# Nanobody variants against a Bacillales aconitate hydratase

A lysine stood out on the largely helical site of the target, aconitate hydratase from Bacillales: the starting nanobody surrounded it with an aspartate, a tryptophan and a lysine of its own. All structures and binding effects here were computed, and none was measured in an experiment.

Target sequence: MIALKDRQLVYEFLILDVAIRSLQHDIEHIQKLKFSSLYEQHLGAILNHLQRDITWRKKQLAGSKIRLIKWVKVNGNFSNAILATAGEDVSIRFSTHALKQNSQILIEKRMVPIE

Starting nanobody: QVQLVESGGGMVQPGGSLRLSCAASGFTFSYYSMSWVRRAPGKGPEWVSDIDEPEDWTWYADSVKGRFTISRDNAKNTLYLQMNSLKPEDTALYYCARKDEQGDDFGSHWGQGTQVTVSS

Predicted starting complex, target first:
Amino acid sequence: MIALKDRQLVYEFLILDVAIRSLQHDIEHIQKLKFSSLYEQHLGAILNHLQRDITWRKKQLAGSKIRLIKWVKVNGNFSNAILATAGEDVSIRFSTHALKQNSQILIEKRMVPIE
Amino acid sequence: QVQLVESGGGMVQPGGSLRLSCAASGFTFSYYSMSWVRRAPGKGPEWVSDIDEPEDWTWYADSVKGRFTISRDNAKNTLYLQMNSLKPEDTALYYCARKDEQGDDFGSHWGQGTQVTVSS
């Protein structure tokens, strides 16, 4: 079981992990287009911010000996995060919809204001 | 197409040093954290070290801490592993991996590996 003091940090780390993966995927698709764009540069800047955010959380979680082993897709509605701990491995189940919604919120919060 | 090409392996005596290189192409190198993973004879993959962007924060398996140093040069699209004070138990095929947010599976992007052999 994840200690109470680490639960929020673990949650934030996991949502960042999903957000980063989603953004990397989107950037790769945009990079395959014929023309470069300010949009790709904008997404790259957001990615850098998220990478700083997740790295800081990974550092704090390493102090508690917590790290992500993998995500396991259960079905179209659920995914499990498998975490190594100082004790036994822990599985945390998430709604796929909630992961998508919360990761998108993180990305949107880091958008640079336009005009 | 994502490509990762490791080099710099070889045979050394215990206590020796080697520097591994990994040339990356086909993706924006600076957008990804990178890892070294090794596979000893008859064993499954073992995580060795990670390096994150942007601040080059590094993590090491306990078995290599103080002996190995991971680094990267984004201008050259190259990942490095400096291995000092080598031991026979470091003998393995060493792979460069792009972290694609899949945890210790290291996603689908591995190189072919470079062999490191440490023996008397």

Numbering ran sequentially along each chain, without an antibody scheme. The binder's CDR2 loop lay against that lysine, target Lys58, while CDR1 reached target Gln24, Glu28 and Leu47, and CDR3 approached target Arg21. Each round edited the current lead, the best design up to that point.

Round 1. Y31F in CDR1 was paired with G103T in CDR3. Binder Tyr31 rested on target Ile27, Gly44 and Leu47, with backbone hydrogen bonds to Gln24 and Gln51; binder Gly103 had no steady partner. The pair was predicted to reduce affinity and was dropped. No reliable pose emerged, so the lost hydroxyl and the less flexible CDR3 both remained possible causes.

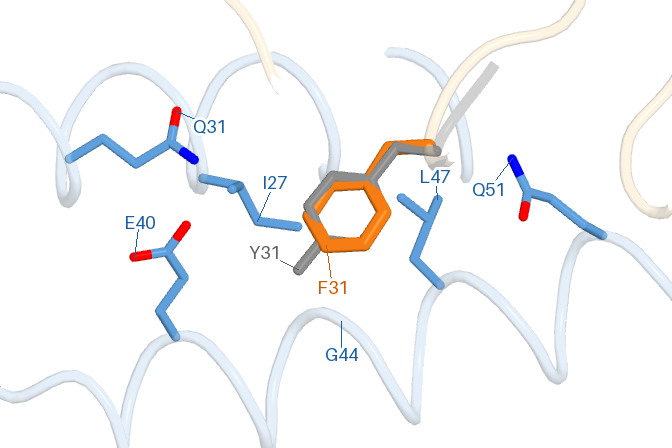
Y31F near target Ile27, Gly44 and Leu47, with the old side chain gray, the new one orange and target residues blue. The close-ups each come from a single predicted structure, whose polar contacts are dashed; the text counts only contacts that most of the models share.

Round 2. Y31V and Y32R replaced both CDR1 tyrosines, the second of which lay against target Gln24 and hydrogen-bonded to Glu28. When they were modeled, the complex was greatly destabilized. The variant could not be placed with confidence, but removing adjacent rings probably cost much of the loop's packing surface.

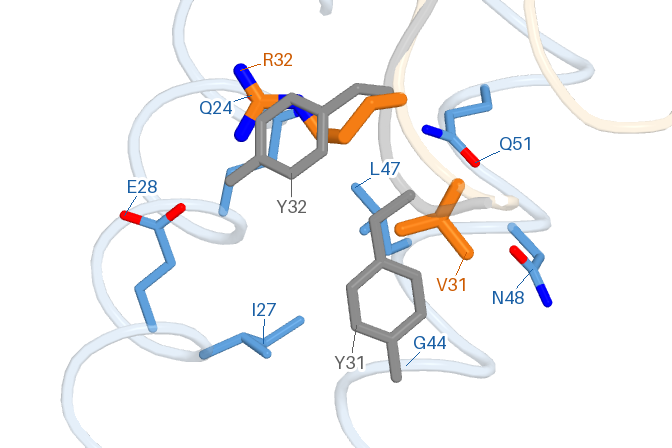
Y31V and Y32R overlaid on the earlier pose, near target Gln24, Glu28 and Leu47.

Round 3. Y31R changed the tyrosine facing target Ile27 and Leu47, and E55D shortened a CDR2 glutamate with no stable contact. Predicted binding strength shrank sharply. There was no dependable pose, though a charged arginine would plausibly suit that nonpolar patch poorly.

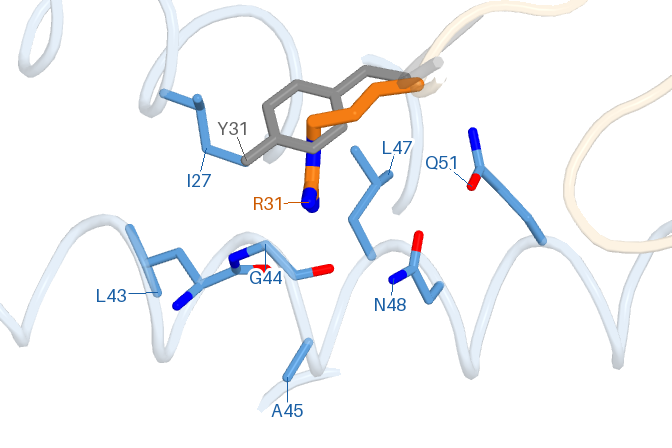
Y31R overlaid on the earlier pose, near target Ile27, Gly44 and Leu47.

Round 4. Y32S removed the ring beside target Gln24 and Glu28, while E55Q neutralized the binder's unengaged Glu55. The modeled interaction suffered badly, leaving the starting design as the current lead. The pose was uncertain; serine may have been too small to replace the ring's packing.

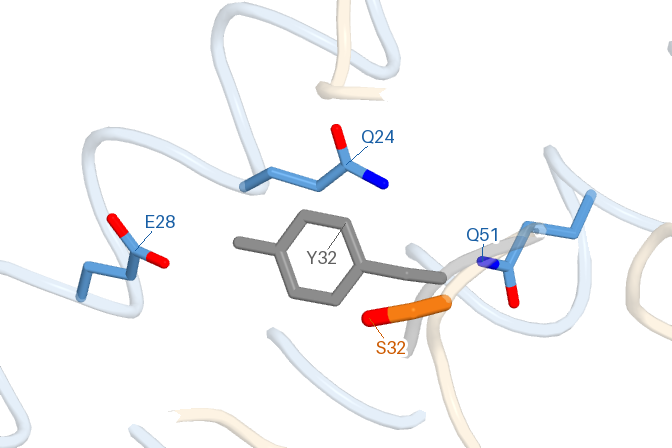
Y32S overlaid on the earlier pose, near target Gln24 and Glu28.

Round 5. D50E and W57F both fell in CDR2, where Asp50 had no steady contact and Trp57 leaned on target Thr55 and Lys59. The variant was predicted to bind better and became the current lead. Binder Glu50 formed a salt bridge with target Lys58, and Phe57 touched that lysine while keeping the old ring's partners. Binder Trp59 also reached target Arg67. The longer acid plausibly helped, although neither edit was tested alone.

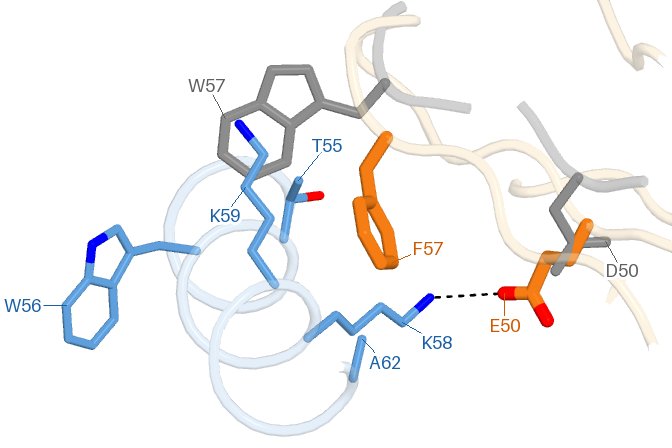
D50E and W57F beside target Thr55, Lys58 and Lys59.

Round 6. Y32L put a branched aliphatic side chain where the CDR1 tyrosine met target Gln24 and Glu28. In the prediction, this looked like a large step backward. No trustworthy pose resulted, but this single edit suggested that hydrophobicity was not enough: the position seemed to need the flat ring, its hydroxyl or both.

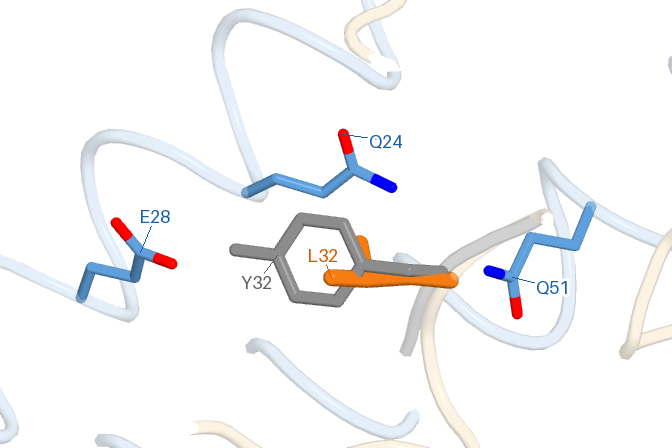
Y32L overlaid on the earlier pose, near target Gln24 and Glu28.

Round 7. E53P replaced a CDR2 glutamate that only grazed target Gln51 and Thr55. It was predicted to enhance affinity greatly and was carried forward. Binder Pro53 settled against target Gln51, and binder Trp59 traded target Arg67 for Lys59. Proline may have steadied the loop, or the gain may have come from removing a long, poorly engaged acid.

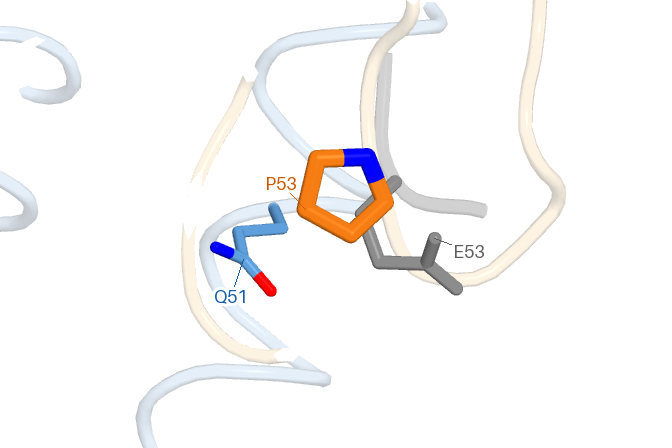
E53P beside target Gln51.

Round 8. E55Q came alone this time, with binder Glu55 now resting against target Arg52. The modeled complex was essentially unaffected, and the edit was not kept. Binder Gln55 only brushed the arginine, suggesting that this contact mattered little and that Y32S had been the likelier problem in round 4.

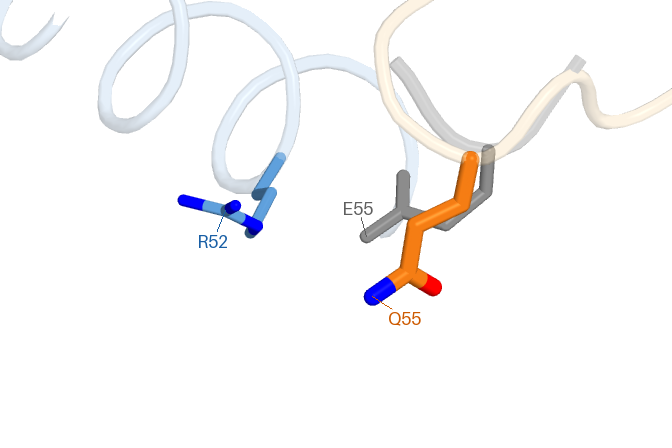
E55Q beside target Arg52.

Round 9. E50Y and W59E altered the CDR2 glutamate bridged to target Lys58 and the tryptophan covering target Lys58, Lys59 and Ala62. Computed binding strength fell steeply. Binder Tyr50 hydrogen-bonded to target Lys58, and binder Glu59 lay against target Arg67. Nearby packing rearranged, with binder Pro54 and Glu55 leaving target Arg52. Depriving Lys58 of both a countercharge and its tryptophan cover was a likely cause.

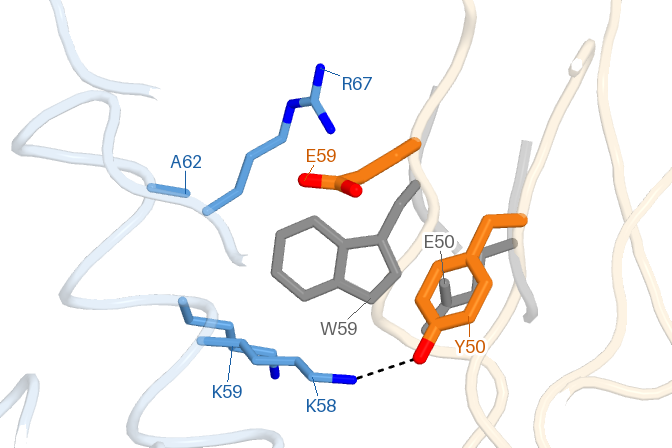
E50Y and W59E among target Lys58, Lys59, Ala62 and Arg67.

Round 10. Y31S and F57E removed the CDR1 ring on target Ile27, Gly44 and Leu47 and the CDR2 ring on target Thr55 and Lys59. The predicted interaction suffered severely. With no credible pose to inspect, lost packing in both loops was a reasonable guess, and the blame could not be divided.

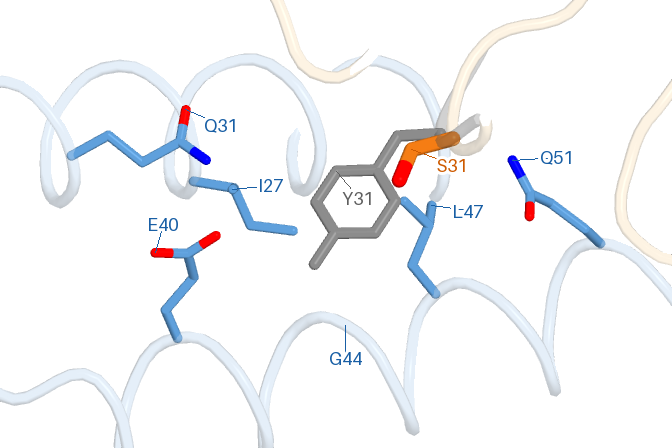
Y31S overlaid on the earlier pose, near target Ile27, Gly44 and Leu47.

Round 11. P53L put a larger residue in place of the CDR2 proline touching target Gln51. Predicted binding was worse than for the current lead. Binder Leu53 kept that contact and added a backbone hydrogen bond to target Thr55. However, binder Glu55, Phe57 and Asp100 lost contacts with target Arg52, Thr55 and Arg21, respectively, so leucine may have disturbed how the loops sat.

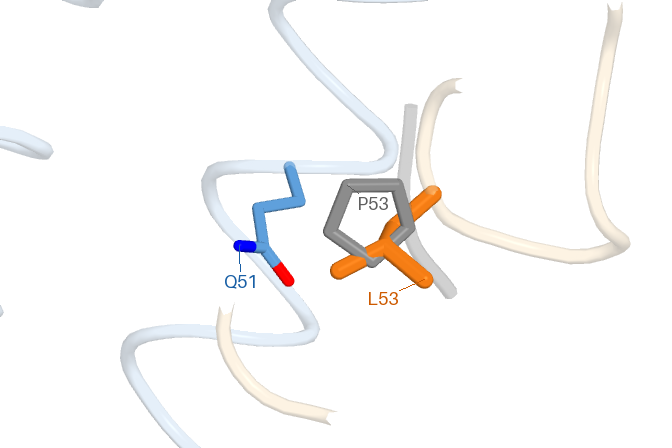
P53L beside target Gln51.

Round 12. P53T exchanged the same proline, next to target Gln51, for a small polar residue. In the model it looked like a wash, and proline stayed. Binder Thr53 made only light contact with that glutamine, while binder Asp52 gained a hydrogen bond to target Thr55. With proline and threonine both ahead of glutamate and leucine, compactness seemed a better explanation than proline's ring.

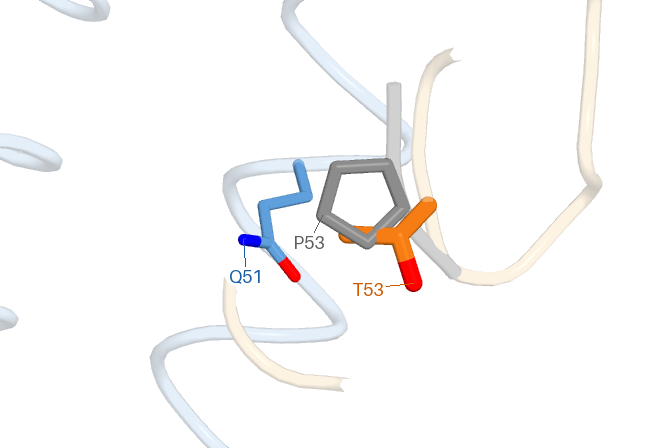
P53T beside target Gln51.

Round 13. Y32F removed the CDR1 hydroxyl bonded to target Glu28, and D100L replaced a CDR3 aspartate that had a backbone hydrogen bond to target Arg21. The pair was predicted to be affinity-neutral and was not adopted. Binder Phe32 lay against target Gln24 and Glu28, while binder Leu100 skimmed target Arg21 and Gln24. Both hydrogen bonds appeared dispensable, unless the edits offset each other.

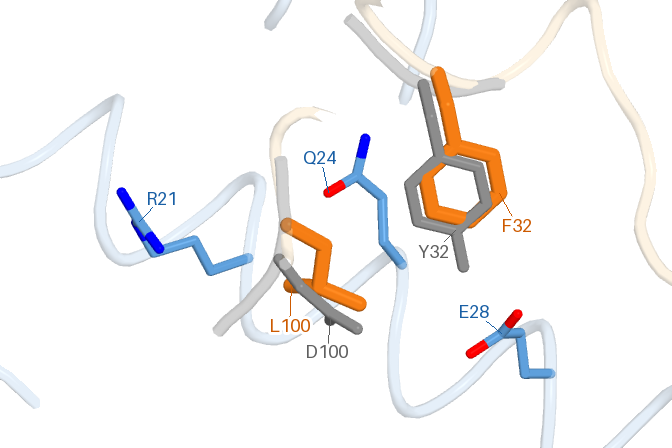
Y32F and D100L near target Arg21, Gln24 and Glu28.

Round 14. F57W restored the larger CDR2 ring over target Thr55 and Lys59, and E101G removed a CDR3 side chain in marginal contact with target Arg21 and His25. When they were modeled, the complex was stabilized, and this variant became the current lead. Binder Trp57 kept the same partners and Gly101 hardly met the target. Binder Gln102, however, now packed against target Phe13, with a backbone hydrogen bond to Asp17 and a hydrogen bond to Lys58. Glycine may have let CDR3 settle closer, outweighing contacts lost by binder Pro53 and Asp100, but its effect was not separated from tryptophan's.

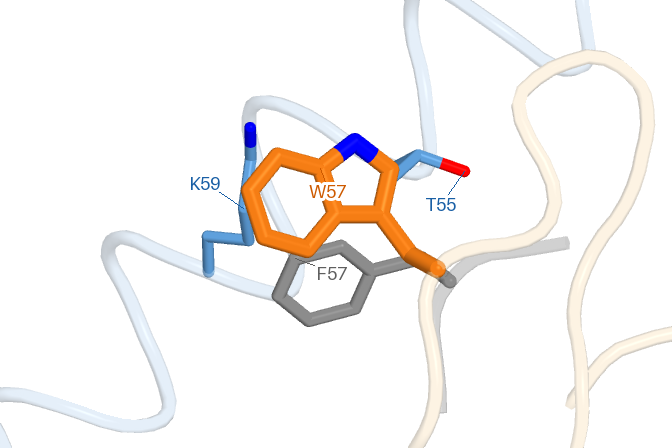
F57W beside target Thr55 and Lys59.

Round 15. Y32F was made alone, at the tyrosine that touched target Gln24 and hydrogen-bonded to Glu28. Predicted binding strength persisted, and tyrosine was retained. Binder Phe32 packed against both target residues. Set beside the leucine result, this pointed to the aromatic ring as the useful feature.

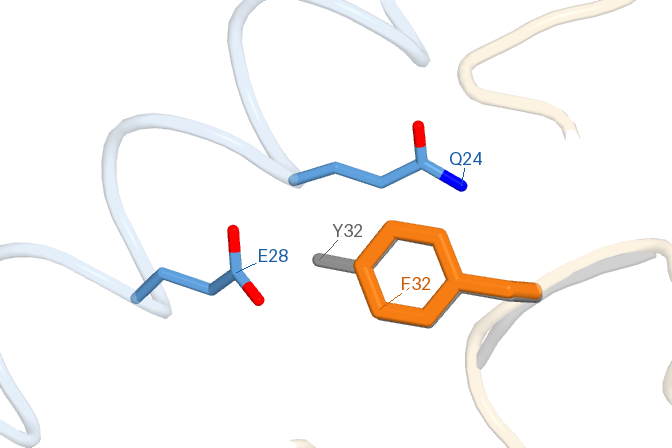
Y32F beside target Gln24 and Glu28.

Round 16. R98Y and G103K both changed CDR3. Binder Arg98 had a salt bridge to target Glu28, and binder Gly103 made backbone hydrogen bonds with target Asp17 and the main chain of Trp71. The computed interaction suffered heavily. The pose shifted: binder Tyr98 found no steady partner, binder Lys103 met target His25, and binder Lys99 came near the like charge of target Arg21. The broken salt bridge and a side chain crowding the close backbone approach could each have contributed.

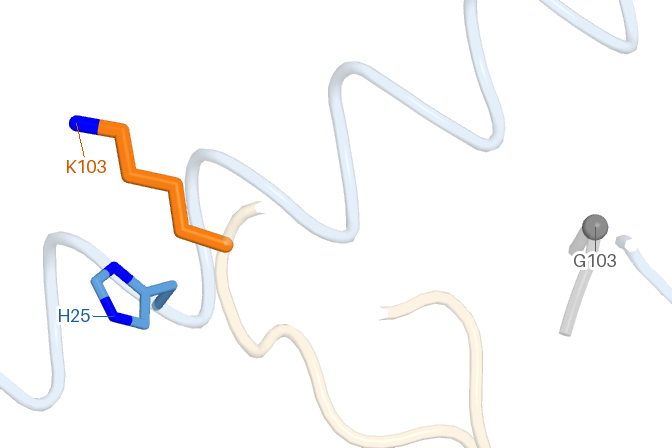
G103K near target His25, with the old binder overlaid on the new pose.

Round 17. W57D and G101D placed acids at the ring covering target Thr55 and Lys59 and at the glycine lying loosely by target Asp17, Arg21 and Gln24. The variant was predicted to bind worse than the current lead. Binder Asp57 gained a salt bridge to target Lys59, but binder Gln102 lost its hold on target Phe13 and Asp17. The new charge pair apparently could not repay a smaller packing surface, a disturbed CDR3 or both.

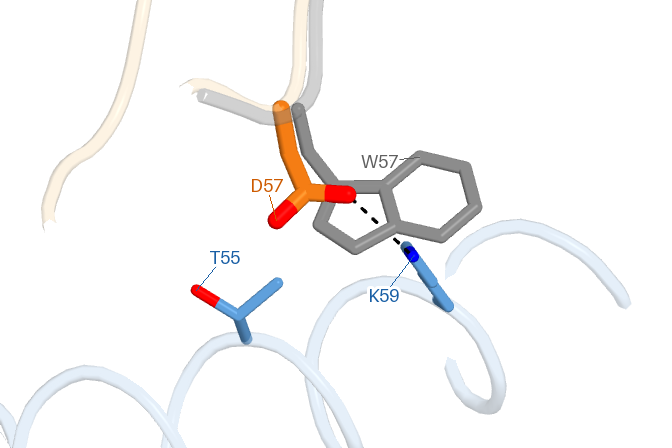
W57D beside target Thr55 and Lys59.

Round 18. Y31D changed the tyrosine on target Ile27, Gly44 and Leu47, and G101D again replaced the lightly engaged CDR3 glycine. The prediction looked like a major step backward. No convincing pose was found. Because G101D had also appeared in the milder loss of round 17, a charge on the nonpolar patch was the stronger suspect.

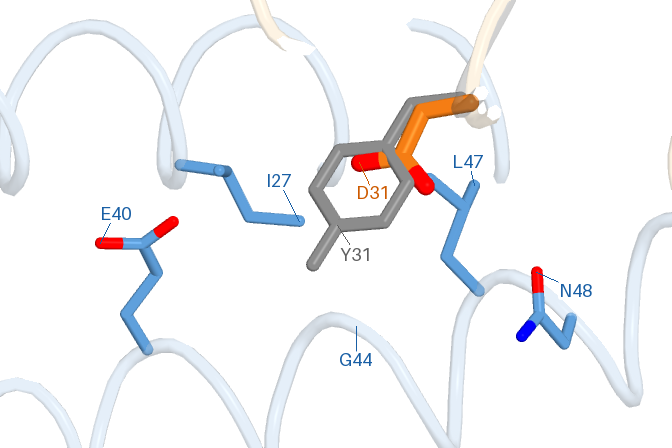
Y31D overlaid on the earlier pose, near target Ile27, Gly44 and Leu47.

The best design overall came from round 14. It differed from the start by D50E, E53P and E101G, with position 57 back to tryptophan. It was predicted to bind far better than the start, and its interface was modeled with confidence.

Final nanobody: QVQLVESGGGMVQPGGSLRLSCAASGFTFSYYSMSWVRRAPGKGPEWVSEIDPPEDWTWYADSVKGRFTISRDNAKNTLYLQMNSLKPEDTALYYCARKDGQGDDFGSHWGQGTQVTVSS

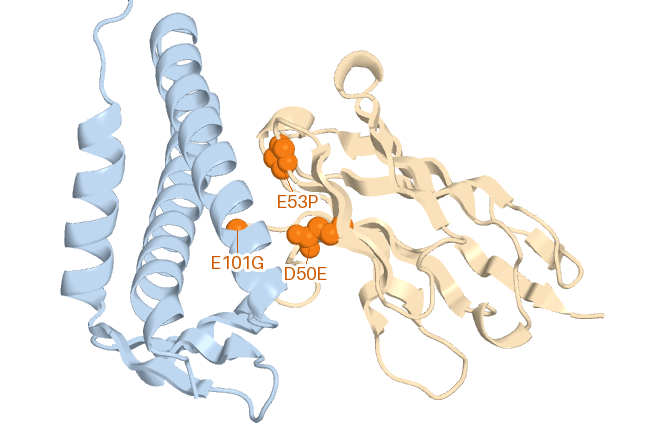
The whole final complex, with the target pale blue, the binder pale orange and side chains that differ from the start as orange spheres.

In CDR1, the predictions favored Tyr31 on the target's Ile27, Gly44 and Leu47, although it was only ever edited in pairs, and either tyrosine or phenylalanine at position 32. In CDR2, they favored Glu50 and Asp52 paired with target Lys58, aromatic rings at binder positions 57 and 59 along that helix, and a compact residue at 53. In CDR3, the preferred arrangement had Arg98 opposite target Glu28 and glycines flanking binder Gln102, with the loop reaching target Phe13, Asp17 and Trp71. Binder positions 55 and 100 appeared more tolerant. The predictions disfavored trading interface rings for small, aliphatic or charged side chains, placing a long residue at 53, and replacing Arg98 while adding bulk at 103.